The binder covered a surface of a bacterial N-acetyltransferase made up of several strands, the loops around them and the edge of a helix. This patch mixed hydrophobic and aromatic side chains with polar and positively charged ones. The binder was a nanobody (VHH), numbered here sequentially along its chain, as is the target, and not by an antibody scheme. All structures and outcomes below were predicted by computer, and none was measured.

Target sequence: MSSDEITITNNPEKGRYETTVDGKLALLEYRDAGGQRYYTHTEVPPALEGRGIGSRLACAALDEAQAQQLSIVPLCPFVRSYIDRHPEYKPLVKF

Starting nanobody: QVQLQESGGGLVQPGGSLRLSCAASGTSFSTNIMGWYRQAPGKERELVASILDEEYPAYAESVEGRFTISRDNVKNTLYLQMNSLKPEDTAMYYCRDVEYDSWGQGTQVTVSS

The two are predicted to dock like this:
């Protein structure tokens, strides 16, 4: 069973990273403004909690930001917490 | 499209407090990402605090725990409460509506013993 294989996609038209697992949408929203990417909201349905999906969303978003050398602003508490635990992303944060 | 006017700066001793205000006119900013930035002499402008809604403020590490950003969507006004001020906080402070990339003219904060 490949339920542990989660595909994260960037949907730029909706400004979010997303994945659907068991028919339920998990997402990490962002807005691009002023030359920076603002991470604004993370939502993982309660039924999907405890499976690392929020961390997978954050990892995908931040890896892409790092690869593109984006300047980022983590307004979302989940993303801020993730960066605290993964300080390799801190150089991207413009505070 | 949006005009921003900062106020509330001034001269204060270390450990003091100031409250900055940023009045917006024109288009409403109630759903916009707003921020306070500062620029000290000889330094680049830096983000100090940002807020999307009343629930999601974020702060630079250097001011966390001392500064509080807030907004009043009825008055269309952004605030920065600055407590426990240090000489290092001396700078011109700017309000920004990030969505429109609009800046105020700035208000000077000077923390001097």
């Amino acid at each position: 069973m490949s339920s542990d294989e989660i595909t994260i996609t960037n949907n730029p038209e909706k400004g979010r990273y997303e994945t659907t697992v068991d028919g339920k949408l998990a997402l990490l929203e962002y807005r691009d403004a002023g030359g920076q990417r603002y991470y604004t909201h993370t939502e993982v349905p309660p039924a999907l909690e405890g499976r690392g999906i929020g961390s997978r969303l954050a990892c995908a978003a931040l890896d892409e930001a790092q690869a593109q050398q984006l300047s980022i602003v983590p307004l979302c508490p989940f993303v801020r917490s993730y960066i605290d635990r993964h300080p390799e992303y801190k150089p991207l944060v413009k505070f | 499209q949006v005009q921003l006017q900062e106020s509330g700066g001034g001269l204060v001793q270390p450990g003091g407090s100031l409250r900055l205000s940023c009045a917006a006119s024109g288009t409403s900013f109630s759903t916009n990402i707003m921020g306070w930035y500062r620029q000290a002499p000889g330094k680049e402008r830096e983000l100090v605090a940002s807020i999307l809604d009343e629930e999601y403020p974020a702060y630079a590490e250097s001011v966390e725990g001392r500064f509080t950003i807030s907004r009043d969507n009825v008055k269309n006004t952004l605030y920065l409460q600055m407590n426990s001020l240090k000489p290092e906080d001396t700078a011109m402070y700017y309000c920004r509506d990030v969505e429109y990339d609009s800046w105020g003219q700035g208000t000077q904060v000077t923390v001097s013993s």

In the starting model, Ile33 of the binder's CDR1 lay against target Arg31, Tyr38 and Leu75, and the backbone of binder Thr31 hydrogen-bonded to Arg31. CDR2 placed Leu52 by target Arg31 and Thr40, Tyr56 by Pro77, and Ala58 by Leu75 and Phe95. Framework residues Leu47 and Ala60 also met target Phe95, and binder Tyr37 hydrogen-bonded to target Tyr38. CDR3 contributed Val98 and Glu99.

## Step 1: Val98 to Glu

Computed binding went up sharply when Val98 in CDR3 was changed to Glu. The valine had made nonpolar contact with target Ala33 and Tyr38. Glutamate gave up Ala33 but stayed against Tyr38 and added a hydrogen bond to it. The likely advantage was a side chain that could both lie along a tyrosine ring and offer a polar partner at its tip. Elsewhere, binder Leu47 traded target Val73 for Lys94. This variant became the current lead.

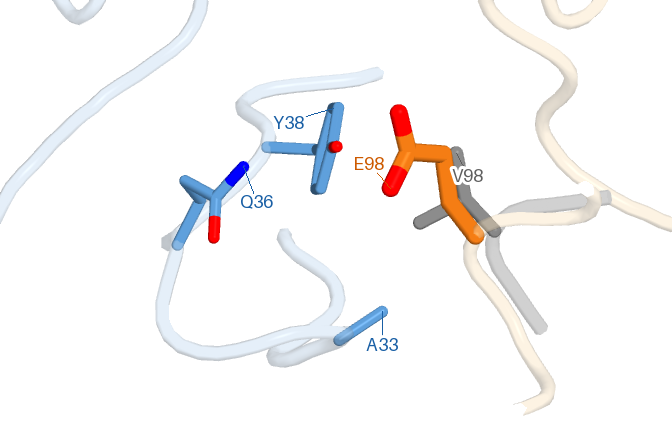
Val98 to Glu beside target Ala33, Gln36 and Tyr38, with the old side chain in gray, the new one in orange and target residues in blue. The close-ups each come from a single predicted structure, whose polar contacts are dashed; only those that persist from model to model count as bonds in the text.

## Step 2: Ser50 to Met

Changing Ser50 in CDR2 to Met gave a poorer predicted binder. The small serine had only grazed target Tyr38, Val73, Leu75 and Phe95, whereas methionine pressed against Tyr38, Val73 and Leu75. However, binder Ile33 lost target Arg31, Leu47 lost Lys94, and the backbone of Pro57 lost a hydrogen bond to Arg80. The extra bulk probably nudged the nanobody out of position, and the lead kept its serine.

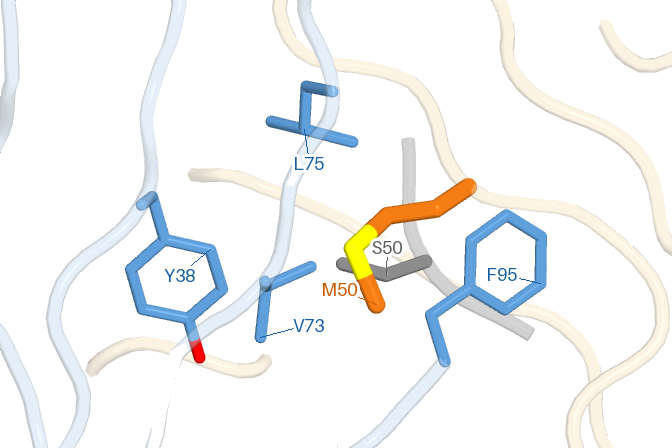
Ser50 to Met among target Tyr38, Val73, Leu75 and Phe95.

## Step 3: Ser50 to His

Ser50 to His was predicted to be severely damaging. The variant could not be placed reliably on the target, so no new contacts could be read. Histidine is bulkier than serine and less pliable than methionine, which suggested that the space beside target Tyr38 and Leu75 was too tight for a ring. Serine stayed.

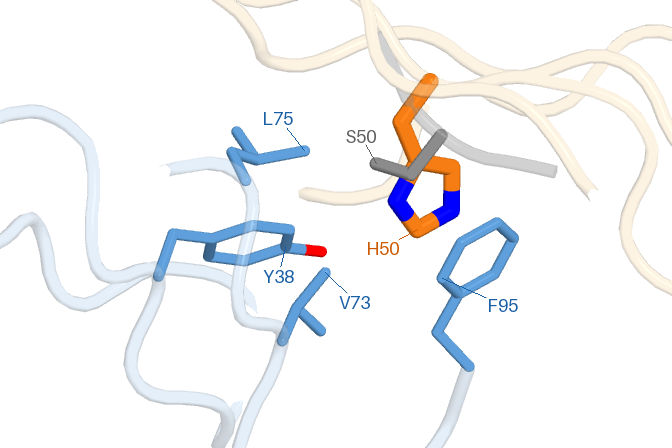
Ser50 to His, shown with target Tyr38, Val73, Leu75 and Phe95.

## Step 4: Glu99 to Gln

With Glu99 in CDR3 changed to Gln, computed binding went down. Glutamate had formed a salt bridge with target Arg31. Glutamine, similar in size but uncharged, only brushed Arg31 and Ala33. Losing the bridge was the visible change, although that did not establish it as the cause. The substitution was dropped.

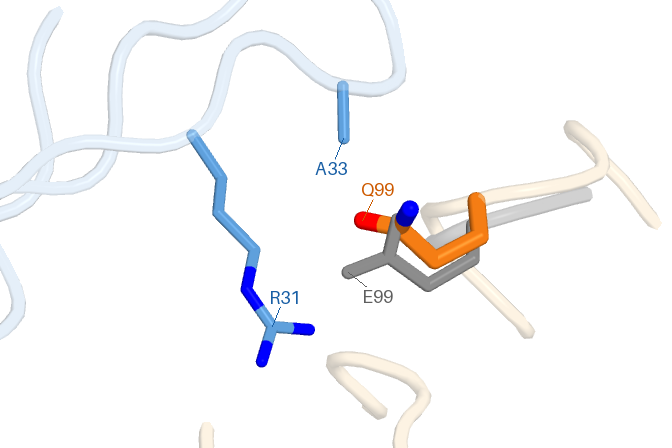
Glu99 to Gln near target Arg31 and Ala33.

## Step 5: Leu52 to His

Leu52 to His, in CDR2, was predicted to be damaging. Like leucine, histidine rested against target Arg31 and Thr40, and it added a hydrogen bond to Arg31, so the contacts did not explain the decline. One possibility was that a flat, polar ring suited the spot less well than a branched aliphatic group. The current lead was unchanged.

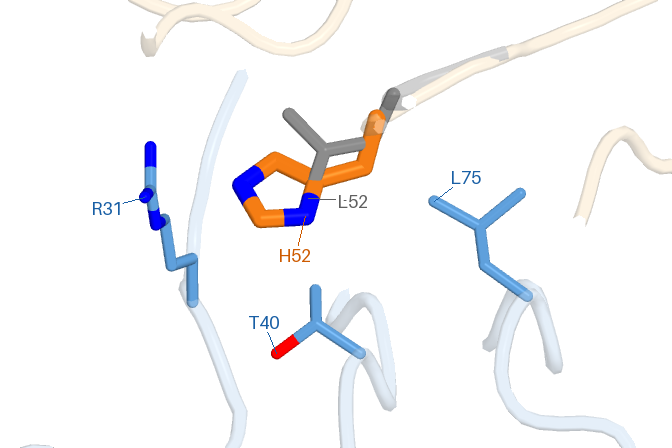
Leu52 to His with target Arg31, Thr40 and Leu75.

## Step 6: Glu98 to Thr

Replacing Glu98 in CDR3 with Thr produced a much poorer predicted binder. Threonine still touched target Tyr38 but made no hydrogen bond to it. Binder Leu47 also lost target Lys94, and Ala58 shifted from Phe95 to Leu75. Threonine is short and branched like the original valine, and both fell far below glutamate, suggesting that the position needed reach and perhaps charge as well as polarity. Glu98 was retained.

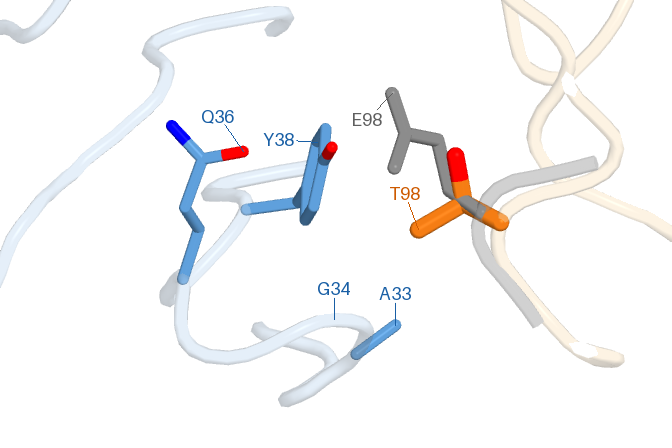
Glu98 to Thr beside target Ala33, Gly34, Gln36 and Tyr38.

## Step 7: Tyr59 to Asn

Computed binding fell when Tyr59 in CDR2 became Asn. Both side chains made only glancing contact with target Phe95, but in the variant binder Ile33 no longer met target Leu75. The effect was probably indirect, with the large aromatic residue helping to hold the nanobody's binding face in shape. Tyrosine remained in the lead.

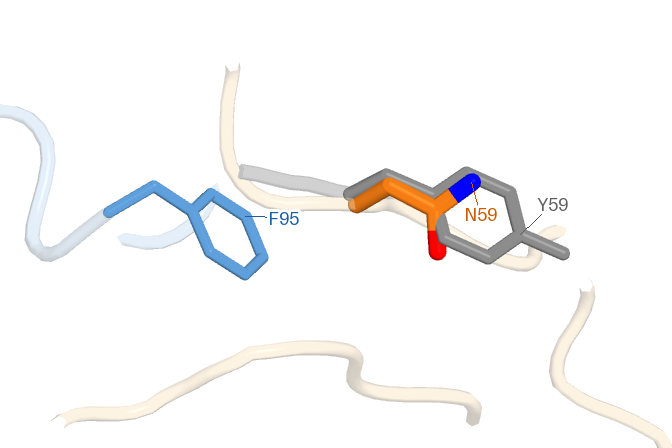
Tyr59 to Asn next to target Phe95.

## Step 8: Pro57 to Ser

Pro57 to Ser, also in CDR2, was predicted to be advantageous. The backbone hydrogen bond to target Arg80 was present before and after, and the differences lay with the neighbours. Binder Tyr56 gained contact with target Thr40 and Leu75, while Leu52 let go of Arg31. Proline restricts the backbone, so removing it may have let the loop settle with Tyr56 closer to the target. The variant took over as the current lead.

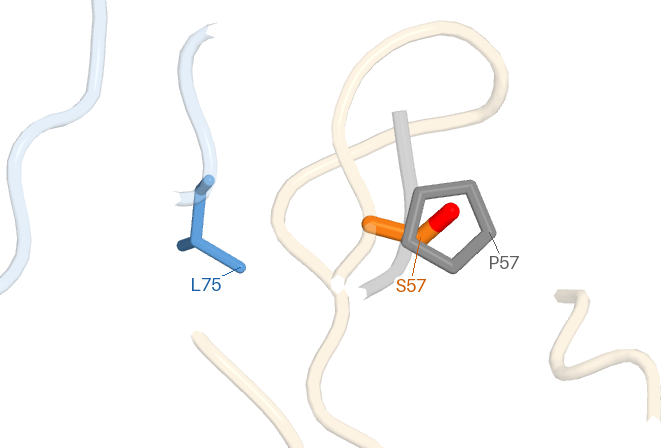
Pro57 to Ser, shown with target Leu75.

## Step 9: Glu54 to Asp

The change of Glu54 to Asp in CDR2 was predicted to be tolerated, with about the same outcome as the lead. Neither residue held a lasting contact with the target, so shortening the side chain while keeping its charge presumably had little to disturb. It was not carried forward.

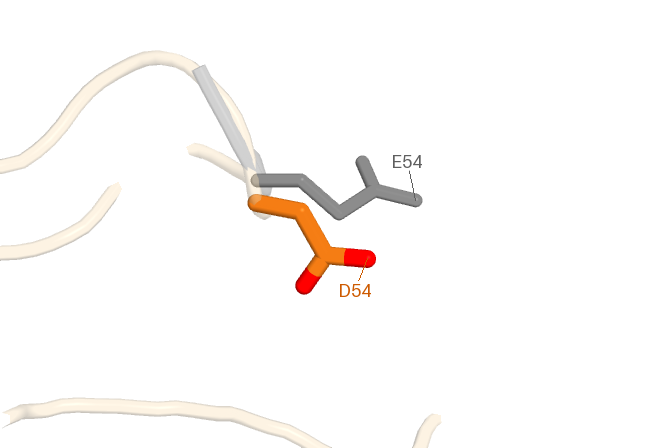
Glu54 to Asp, with no target residue close enough to be drawn.

## Step 10: Leu52 to Tyr

A poorer predicted binder resulted from Leu52 to Tyr. In the current lead, this CDR2 leucine rested against target Thr40 alone. Tyrosine kept that contact and reached Arg31, hydrogen-bonding to it, but binder Tyr56 lost its own contact with Thr40. The larger ring may have crowded Tyr56. As with histidine, a new bond to Arg31 did not make a polar ring preferable, and leucine was kept.

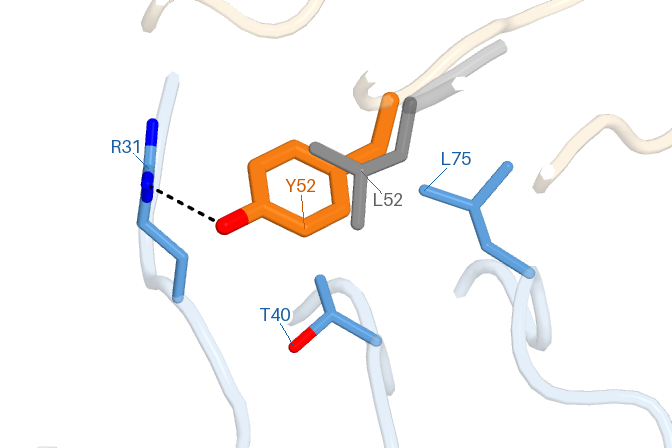
Leu52 to Tyr with target Arg31, Thr40 and Leu75.

## Step 11: Ser57 to Thr

Computed binding held roughly level after Ser57 in CDR2 was changed to Thr. The hydrogen bond to target Arg80 survived, as might be expected of one made by the backbone. The result fitted the idea that the earlier gain came from removing proline more than from anything particular to serine. The lead stayed with Ser57.

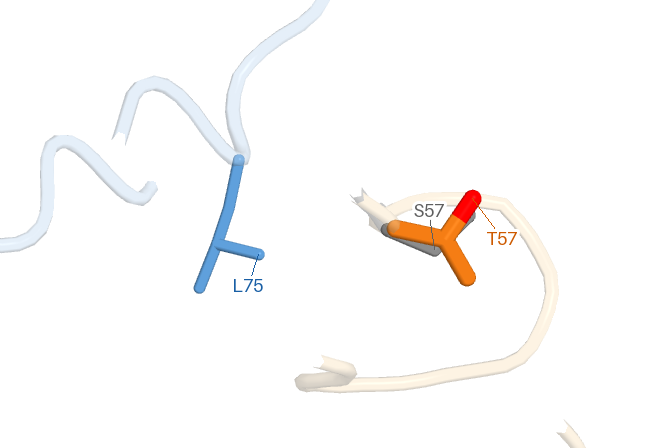
Ser57 to Thr, shown with target Leu75.

## Step 12: Ile33 to Asn

Ile33 to Asn, in CDR1, sent computed binding steeply down. Isoleucine had lain against target Arg31, Tyr38 and Leu75, and with asparagine no dependable binding arrangement emerged. A polar amide was probably a poor replacement for a hydrocarbon group between an aromatic ring and a leucine. The substitution was discarded.

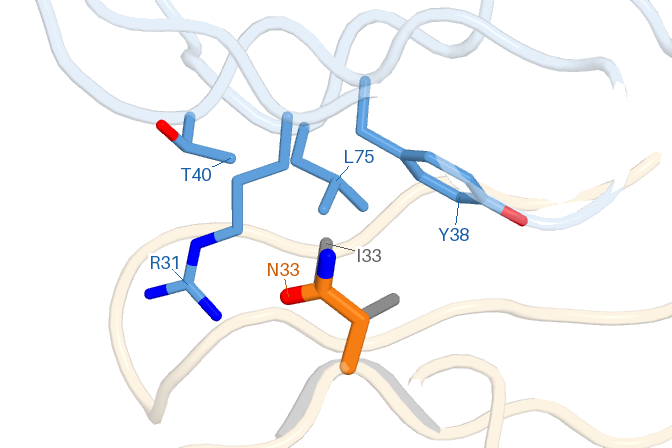
Ile33 to Asn, laid onto the earlier design's pose, with target Arg31, Tyr38, Thr40 and Leu75.

## Step 13: Glu55 to Gly

Changing Glu55 in CDR2 to Gly made a better predicted binder. Glutamate had just skimmed target Pro77, and glycine lay lightly near Leu75, Pro77 and Arg80. Such faint contacts hardly accounted for the gain. Glycine allows backbone angles that other residues disfavour and may have eased the turn leading into binder Tyr56, though removing the charge could also have helped. This became the current lead.

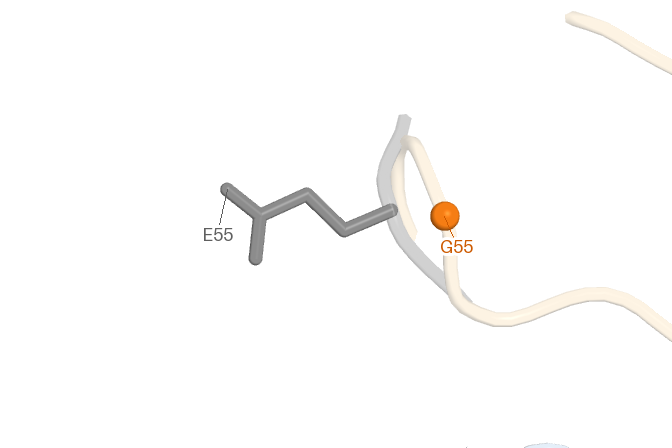
Glu55 to Gly, with no target residue near enough to appear.

## Step 14: Tyr56 to Pro

Tyr56 to Pro was predicted to be damaging. By this point the CDR2 tyrosine lay across target Thr40, Leu75, Cys76 and Pro77 and hydrogen-bonded to His41. Proline kept only Leu75, and binder Ile33 lost its contact with that residue. Binder Ala58 picked up Leu75 and Glu98 gained a main-chain hydrogen bond with the backbone of target Gly34, but these apparently did not make up for the missing ring. Proline may also have stiffened the loop. Tyr56 stayed.

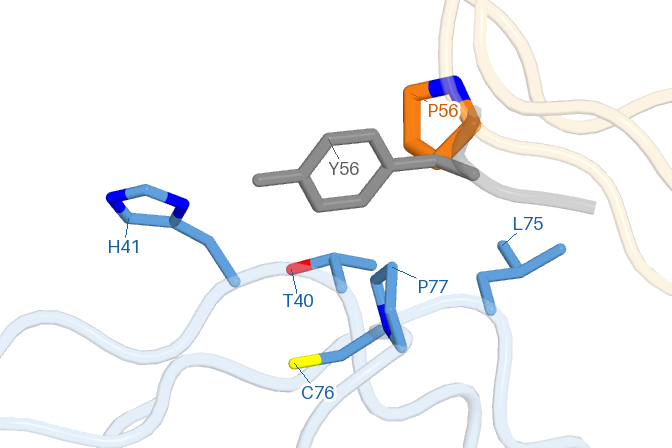
Tyr56 to Pro against target Thr40, His41, Leu75, Cys76 and Pro77.

## Step 15: Ile33 to Glu

With Ile33 in CDR1 changed to Glu, the nanobody was a far poorer predicted binder. Its position on the target again became too uncertain to interpret. Although target Arg31 offered an opposite charge nearby, the site also included Tyr38 and Leu75. Together with the asparagine result, this pointed to a need for a hydrophobic side chain, and isoleucine was retained.

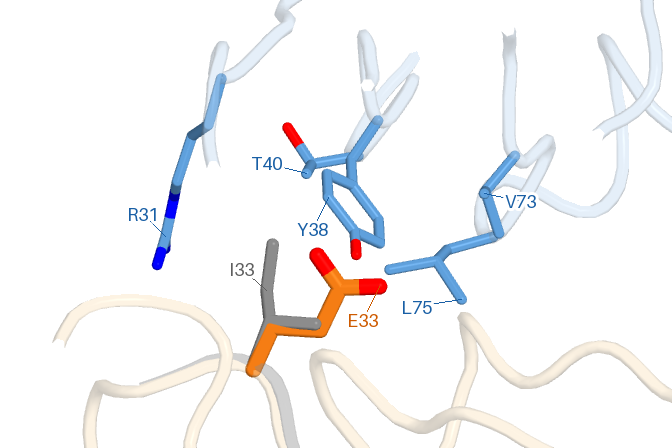
Ile33 to Glu, laid onto the earlier design's pose, with target Arg31, Tyr38, Thr40, Val73 and Leu75.

## Step 16: Glu99 to Lys

Glu99 to Lys, in CDR3, left computed binding about unchanged. The salt bridge to target Arg31 disappeared, and lysine found no stable partner on the target. The bridge therefore appeared dispensable, and the contacts did not explain why lysine was tolerated when glutamine was not. The current lead kept Glu99.

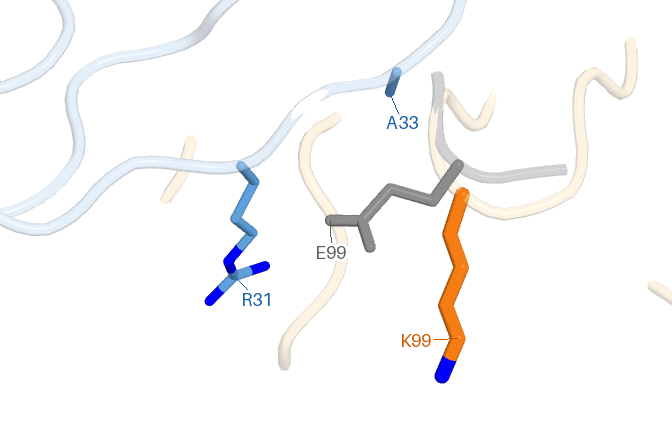
Glu99 to Lys near target Arg31 and Ala33.

## The resulting design

The best design was the lead from step 13, which carried Val98 to Glu, Pro57 to Ser and Glu55 to Gly. It was a far better predicted binder than the starting nanobody, and its interface was modelled with confidence.

Final nanobody: QVQLQESGGGLVQPGGSLRLSCAASGTSFSTNIMGWYRQAPGKERELVASILDEGYSAYAESVEGRFTISRDNVKNTLYLQMNSLKPEDTAMYYCRDEEYDSWGQGTQVTVSS

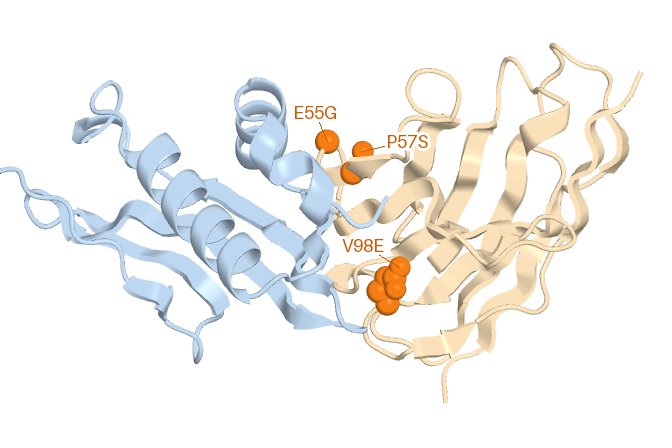
The whole final complex, with the target in pale blue, the binder in pale orange and the side chains that differ from the start as orange spheres.

## What the predictions favored on this target

The predictions favored a hydrophobic residue at binder position 33, against target Arg31, Tyr38 and Leu75, and a long, acidic one at 98 that could hydrogen-bond to Tyr38. They also favored tyrosine at 56, spanning target Thr40, Leu75, Cys76 and Pro77 and bonding to His41. Glycine at 55 and serine or threonine at 57 suited the surrounding loop, with the backbone of 57 bonded to target Arg80. Position 50 did best small, 52 as leucine and 59 as tyrosine. Binder Leu47, Ala58 and Ala60 covered target Phe95 but were never varied.

The changes to avoid were polar or charged residues at 33, bulk at 50, polar rings at 52, proline at 56 or 57, and short branched residues at 98. Position 54 accepted either acidic residue, and 99 accepted lysine but not glutamine. Extra hydrogen bonds to target Arg31 brought no predicted benefit in the variants that made them.